Mutating a minibinder against a hemerythrin-like protein

The target is a hemerythrin-like domain-containing protein from a Rhodocyclaceae bacterium.

Target sequence: MSASSTPTDRDALRRGIANLDDQHAQIASLAREAEYLARAGYTPALHRLLNELSLRLKEHFDDEEALLEALDYEQLAHHSEAHLALIENLAELLMGVTRGAAAALDVQRFISSQLTAHFLSGDAAVDSFFQRVLHHT

Starting binder: MKKLFKLFIAYVEKFLFYIKSTKNEKEREELYIQLLEMTEFVYYVYEYAEKVFRRRKKKKKKN

A model of the two together, with the target as the first chain:
């Protein structure tokens, strides 16, 4: 299914993209707070924050993939594999933090090496794709 | 995914031990909620993995 060139379809796409951008900002804010809280080691507050991060990532990845699938993004399979790796690693981190096995370093590495790297590289390609669809429709 | 399931089973076993050992009712309820939330997230990861697998099969058929 290809994107339509009508103003209404373009407006719907712009709203979908803006929603994804808002979700990115929320995720970045939670990630910064999680790094800060993790300096004190495991606490219930850290666990609740990482759980909130998992919910926002679930929402974001579901919304992003639905939009990309509707636009027939050819790299969706590759992109979704990156999503799977992130949420799997986050689940392992959460279980490790709660059991006292994870430390501030593990949280910091997840945030800086995995989550941020995905948004920098994967989202750049997706953003370029969205702009091409918007400007060719 | 095999690693995730093994970790989850170990997590559940340890968490149930914590719940049984905790005397404070509020703290025990919070542990139950934590266990439920983690279970839901692990289930989501598993469901997501199946979606990725289905998508991978579709791409290989087209190629």
């Amino acid at each position: 299914m290809s994107a339509s060139s009508t103003p209404t379809d373009r407006d719907a796409l712009r709203r979908g993209i803006a929603n994804l951008d808002d979700q990115h900002a929320q995720i970045a804010s939670l990630a910064r707070e999680a790094e800060y809280l993790a300096r004190a080691g495991y606490t219930p507050a850290l666990h609740r924050l990482l759980n909130e991060l998992s919910l926002r990532l679930k929402e974001h990845f579901d919304d992003e993939e639905a939009l990309l699938e509707a636009l027939d993004y050819e790299q969706l399979a590759h992109h979704s594999e990156a999503h799977l790796a992130l949420i799997e690693n986050l689940a392992e981190l959460l279980m490790g933090v709660t059991r006292g096995a994870a430390a501030a370093l593990d949280v910091q590495r997840f945030i800086s090496s995995q989550l941020t790297a995905h948004f920098l590289s994967g989202d750049a390609a997706v953003d370029s794709f969205f702009q091409r669809v918007l400007h060719h429709t | 995914m095999k690693k995730l399931f093994k970790l989850f089973i170990a997590y559940v076993e340890k968490f149930l031990f914590y719940i049984k050992s905790t005397k404070n009712e509020k703290e025990r309820e919070e542990l139950y909620i934590q266990l439920l939330e983690m279970t839901e997230f692990v289930y989501y990861v598993y469901e997501y993995a199946e979606k990725v697998f289905r998508r991978r099969k579709k791409k290989k058929k087209k190629n």

Every structure and outcome here is a computed prediction, and none has been tested experimentally.

Step 1 makes four binder mutations: Y11F, M38P, Y48D and V52F. Y11 and M38 lie against target M95 and its neighbours, Y48 hydrogen bonds to target E65 and H83, and V52 rests on target S80 and L84. The variant ranks far lower, and no reliable complex is modelled. Proline probably disrupts the binder's second helix, and aspartate could repel target E65, but these effects cannot be separated.

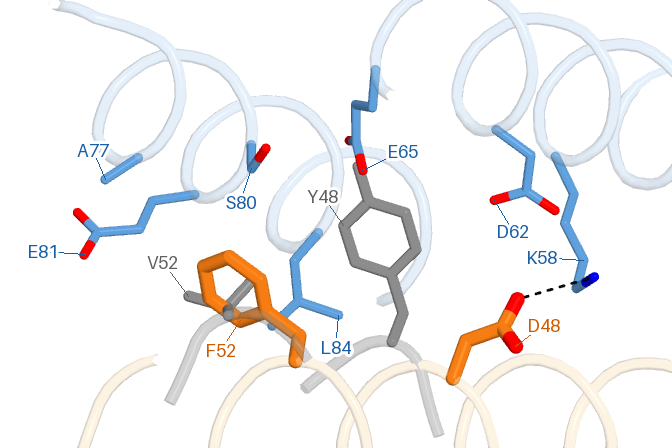
Y48D and V52F near target E65, S80 and L84, with old side chains in gray, new ones in orange and target residues in blue. Each close-up shows one of several predicted models, with close polar atoms joined by dashes; the text goes by what most predictions agree on, which may be fewer bonds.

Step 2 returns to the starting binder with L7V, F41L, A49S and E50K. L7 touches target E92 and M95, F41 covers target S54, I87, L90, A91 and L94, A49 meets target L84, and E50 has no consistent partner. The set is predicted to be neutral and is not kept. V7 retains target M95, S49 retains target L84, and L41 gives up target L90 and L94. The full reach of the phenyl ring appears dispensable.

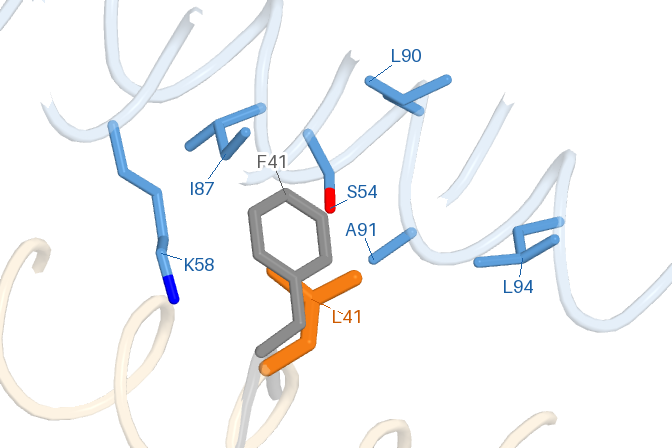
F41L among target S54, I87, L90, A91 and L94.

Step 3 tries Y32I, F41L, V45I and Y48K. Y32 is off the interface, while F41, V45 and Y48 all touch target I87, with Y48 also bonding to target E65 and H83. The ranking is essentially unchanged, so the starting binder stays. I45 keeps the valine's contacts, and K48 forms a salt bridge with target E65 while lying along target H83 and L84. Lysine plausibly imitates tyrosine here, offering a nonpolar stem and a tip that pairs with the acid.

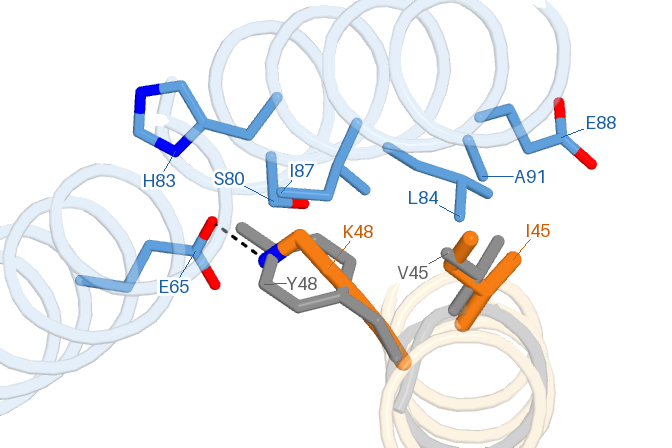
Y48K and V45I with target E65, H83, L84, I87 and E88.

Step 4 combines Y11W, F41V, A49P and R55K. Y11 touches target M95 and T98, F41 the patch around target A91, and A49 target L84, while R55 forms salt bridges with target E65 and E69. The combination is predicted to be strongly deleterious, leaving no trustworthy placement of the binder. Proline within the second helix is a likely culprit, since it cannot donate a backbone hydrogen bond, though the other mutations may contribute.

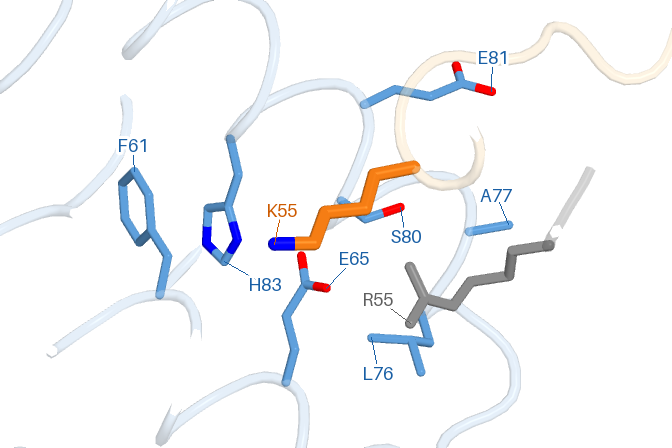
R55K, overlaid on the earlier pose, near target E65, L76, A77 and S80.

Step 5 makes the single mutation V52E, where the valine sits on target S80 and L84. Predicted affinity decreases sharply, and the binding geometry becomes uncertain. Glutamate would put a charge beside nonpolar target L84 and near acidic target E81, so the cost of shedding water and electrostatic repulsion are both reasonable explanations.

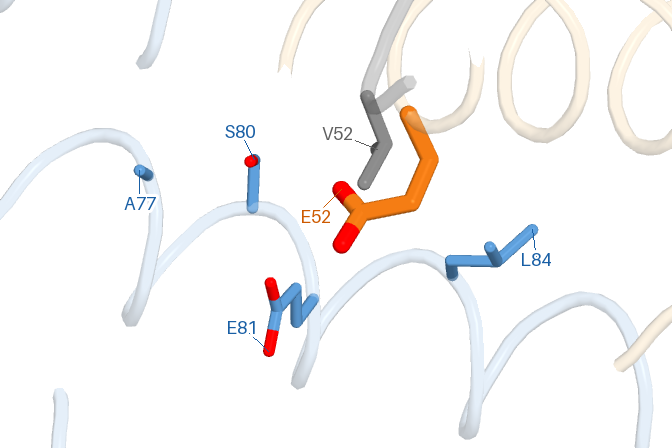
V52E, overlaid on the earlier pose, near target A77, S80, E81 and L84.

Step 6 replaces the same valine, still against target S80 and L84, through V52L. This variant ranks lower. Leucine keeps both contacts and reaches target E81. Farther away, binder Y11 gains a hydrogen bond to target H47, and binder E37 loses one to target N51. The longer side chain may nudge the helix out of position, but the contacts offer no clear explanation.

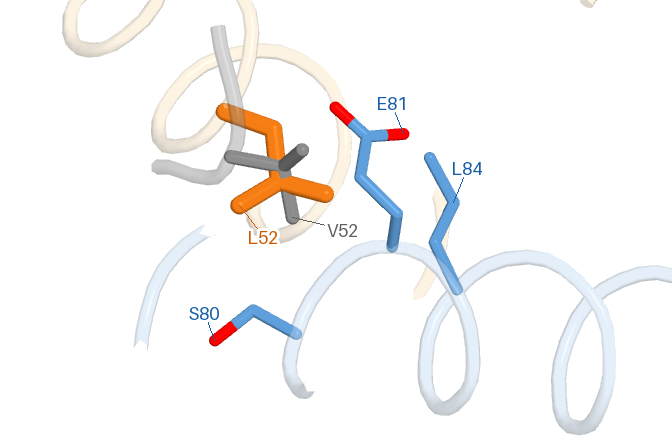
V52L beside target S80, E81 and L84.

Step 7 introduces F8I, F15A, V45I and Y48F. F8 touches target M95, F15 target T98, and V45 target I87 and E88, while Y48 bonds to target E65 and H83. The set is predicted to diminish binding greatly, and no dependable complex emerges. Phenylalanine lacks the polar tip that tyrosine and lysine can offer target E65, which may matter, although trimming aromatic residues from the binder's first helix could also be costly.

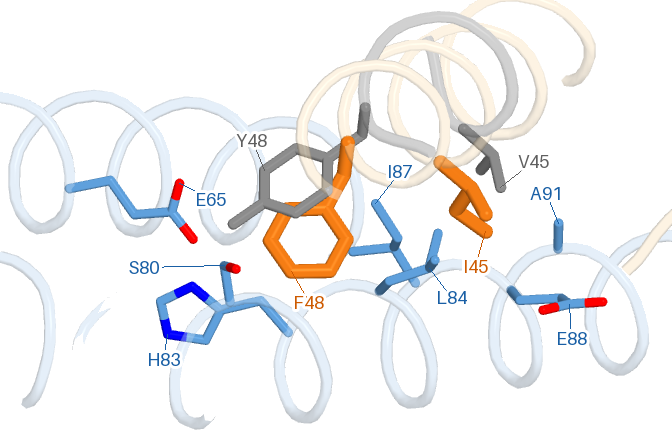
Y48F and V45I, overlaid on the earlier pose, with target E65, H83, L84 and I87.

Step 8 tests M38V alone. The methionine lies against target A91, L94 and M95. The mutation is predicted to be beneficial, and this becomes the best design so far. V38 keeps target L94 and M95 but no longer reaches A91, and some packing elsewhere also disappears. A compact, less flexible hydrophobic residue may fit this patch more easily, as added contact does not account for the gain.

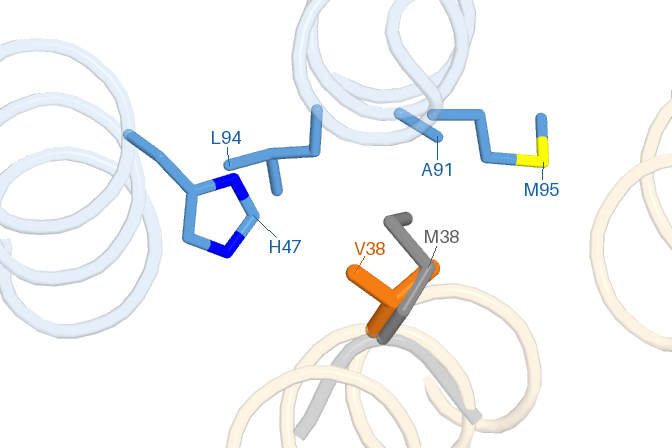
M38V with target H47, A91, L94 and M95.

Step 9 adds K3R, E37D, V42W and R55V to the M38V design. K3 pairs with target E92, E37 touches target N51, V42 grazes target A91, and R55 pairs with target E65 and E69. The modelled interaction gets much weaker. D37 gains a hydrogen bond to target H47, but R3 and W42 find no lasting partner, and V55 touches only target A77. Losing salt bridges to this acidic surface is a plausible cause.

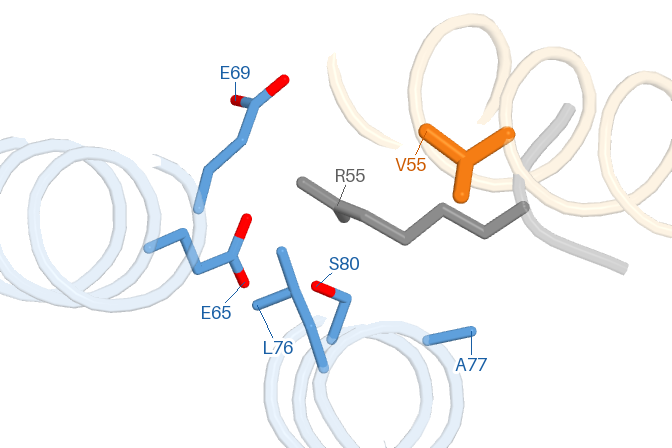
R55V with target E65, E69, L76, A77 and S80.

Step 10 applies K3Q, F8Y, F41L and R55K. K3 and R55 hold the same salt bridges, F8 touches target M95, and F41 spans the patch around target A91. This variant ranks far below the best design so far. Q3 loses target E92, and K55 keeps target E65 but loses E69. Y8 still meets target M95, while L41 reaches only target S54 and A91. As in step 9, reduced charge pairing at binder positions 3 and 55 is suspect, though neither is isolated.

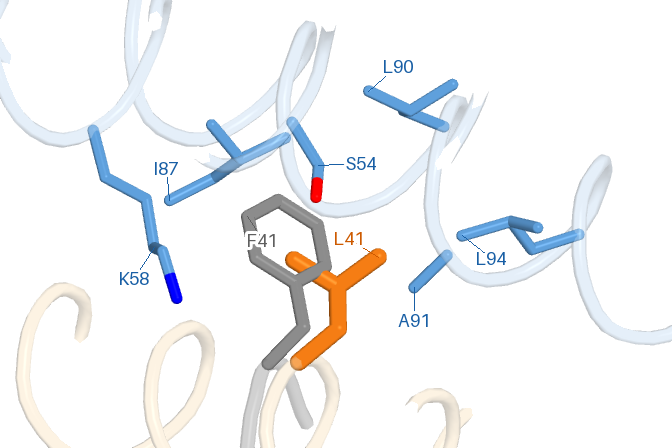
F41L with target S54, K58, I87, L90, A91 and L94.

Step 11 brings together F15M, E37D and F41L. F15 has no consistent target contact in this background, E37 rests on target N51, and F41 covers target S54 and the adjoining hydrophobic patch. Predicted affinity increases, and all three are carried forward alongside M38V. D37 hydrogen bonds to target H47 while keeping N51, L41 touches target S54 and A91, and M15 stays off the interface. The shorter acid may be better placed for the histidine, but the credit belongs to the group.

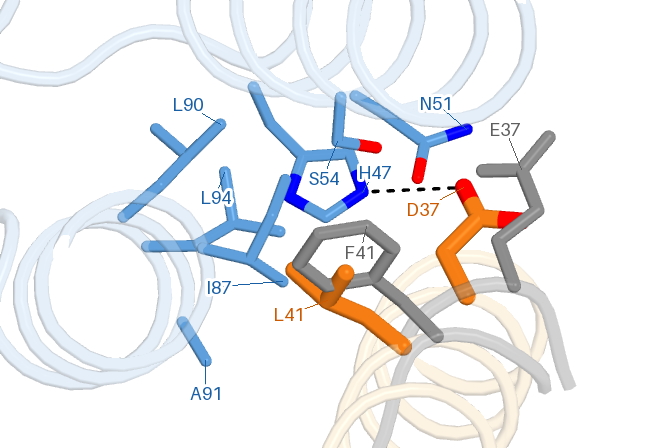
F41L and E37D with target H47, N51, S54 and A91.

Step 12 makes only D37S, at the aspartate that bonds to target H47 and touches N51. The modelled interaction gets weaker, so D37 stays. Serine still touches target N51 but loses the hydrogen bond, which suggests that the link to the histidine is useful in this background.

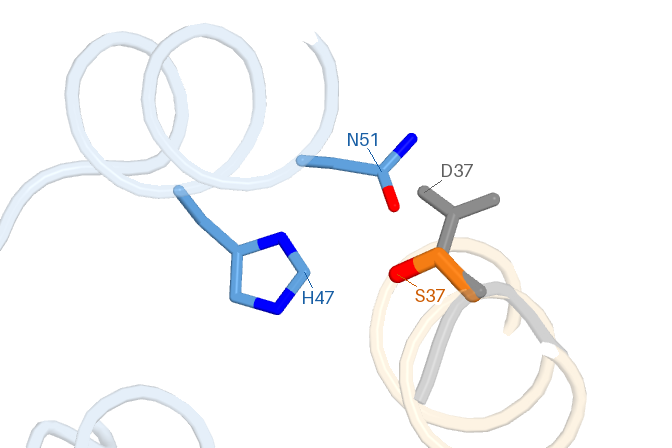
D37S beside target H47 and N51.

Step 13 tries M1L, L4A, E30M and L41K. M1 brushes target E88, L4 rests on it, E30 skims target P44, and L41 touches target S54 and A91. The set is predicted to be highly deleterious. L1 and A4 have little or no target contact, and M30 settles on target P44. K41 bonds to target N51 and touches S54 and L94, while binder Y44 loses its hold on target D62 and I87. A charge beside the hydrophobic patch may cost more than the new contacts return.

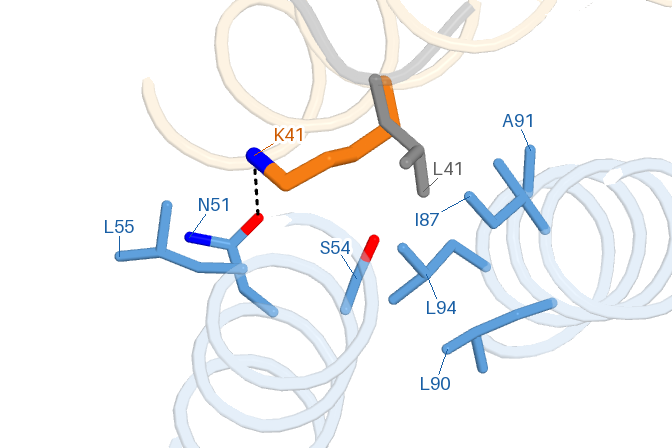
L41K among target N51, S54, I87, A91 and L94.

Step 14 consists of L7F, Y11F and V42N. L7 touches target E92, and both Y11 and V42 lie against target M95. Predicted affinity decreases steeply. The binder shifts, F7 and F11 make no lasting contact, N42 only grazes target T98, and binder F8 also leaves target M95. The mutations seem to dismantle the nonpolar cluster around that methionine, which a polar asparagine would suit poorly.

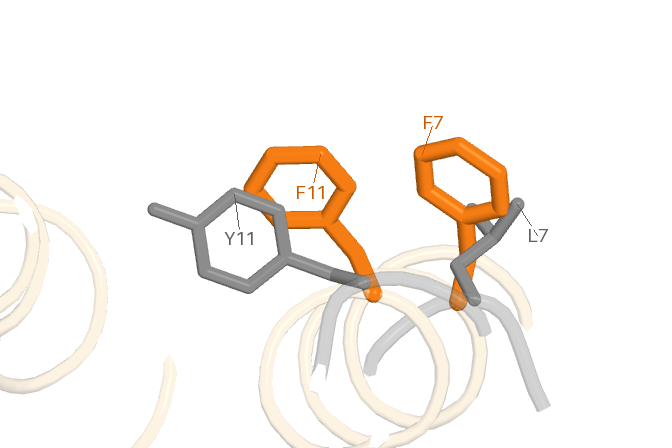
Y11F and L7F, with the old binder overlaid on the new pose and no target residue near enough to draw.

Step 15 makes L7V, Y18D, Y44L and V45I. L7 touches target E92, Y18 is off the interface, Y44 lies on target K58 and I87 and bonds to D62, and V45 meets target I87 and E88. The set is predicted to boost binding, and all four enter the best design so far. V7 reaches target E92 and M95, L44 keeps target K58, and I45 keeps target I87. Binder M1 gains a backbone hydrogen bond to target E88, and binder K3 a salt bridge with target E92. Better seating of the first helix may outweigh the loss of the tyrosine's bond and of binder D37's contacts, though no single mutation can be credited.

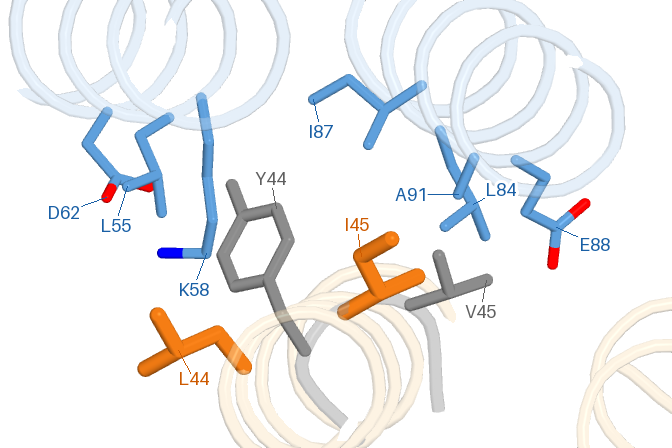
V45I and Y44L with target K58, D62, I87 and E88.

Step 16 introduces Y11W, L41M, I45F and V52F. Y11 now bonds to target H47 and lies on M95, T98 and R99. L41 touches target S54, I45 target I87, and V52 target S80, E81 and L84. The variant ranks much lower. W11 bonds instead to target T98 and the M95 backbone, and the other new residues keep their partners, but the binder moves and its K3 and L4 lose target E92. The added bulk probably prevents the helices from seating as before.

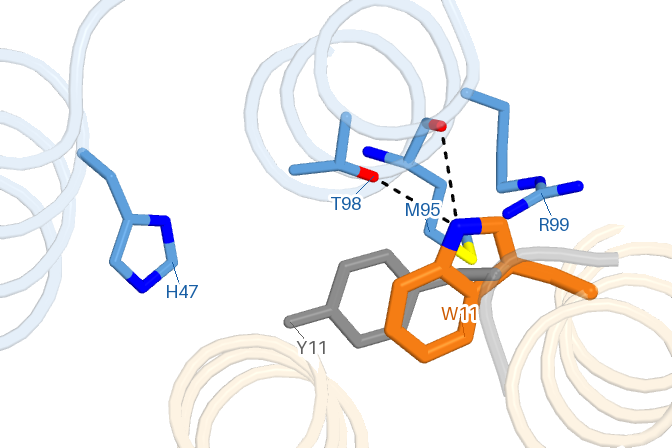
Y11W with target H47, M95, T98 and R99.

Step 17 combines Y11F, Q34D, Y48F and K59Q. Y11 bonds to target H47, Q34 rests on that histidine, Y48 bonds to target E65, and K59 touches target A77. The mutations are predicted to diminish binding severely, with no reliable bound arrangement. Removing the tyrosine hydroxyls is a likely contributor, consistent with Y48F in step 7, although that mutation is never tested alone.

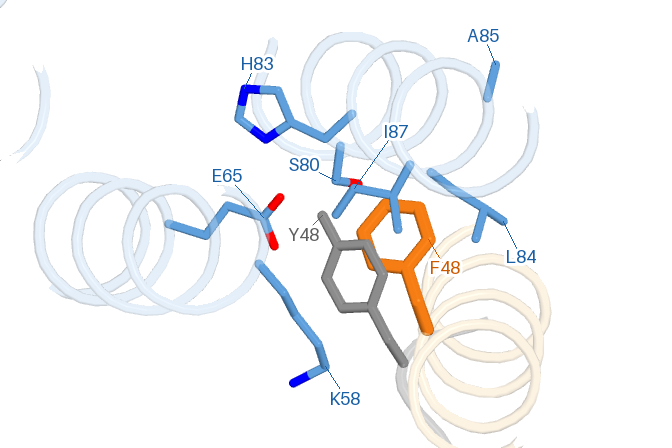
Y48F, overlaid on the earlier pose, near target K58, E65, H83, L84 and I87.

The best design overall comes from step 15 and ranks far higher than the start, with a confidently modelled interface. It carries L7V, F15M, Y18D, E37D, M38V, F41L, Y44L and V45I.

Final binder: MKKLFKVFIAYVEKMLFDIKSTKNEKEREELYIQLLDVTELVYLIYEYAEKVFRRRKKKKKKN

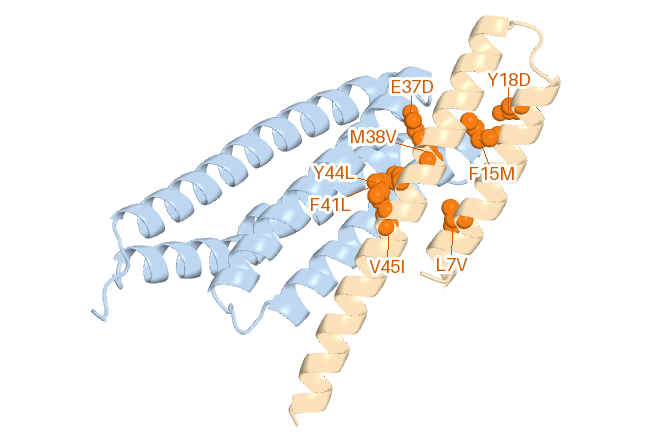
The final complex, with the target in pale blue, the binder in pale orange and side chains that differ from the start as orange spheres.

Against this target, the predictions favor modestly sized hydrophobic side chains along the binder's second helix: V38 and V42 against target M95, I45 against target I87, and A49 and V52 against target L84, with leucine acceptable at 41 and 44. The clearest evidence is for valine, which outranks methionine at 38 and both leucine and glutamate at 52. From the binder's first helix, V7, F8 and Y11 complete the cluster around target M95, and the Y11 hydroxyl can reach target H47.

They also favor partners for the target's acids. Binder position 48 appears to need a side chain that both packs and engages target E65, such as tyrosine or possibly lysine. Binder K3, R55 and R56 pair with target E92, E65 and E81, respectively. The modelled results argue against an acid at binder position 52 and, less directly because the mutations come in groups, against helix prolines, aspartate or phenylalanine at 48, polar residues at 41 and 42, replacing K3 and R55 together, and enlarging several interface side chains at once.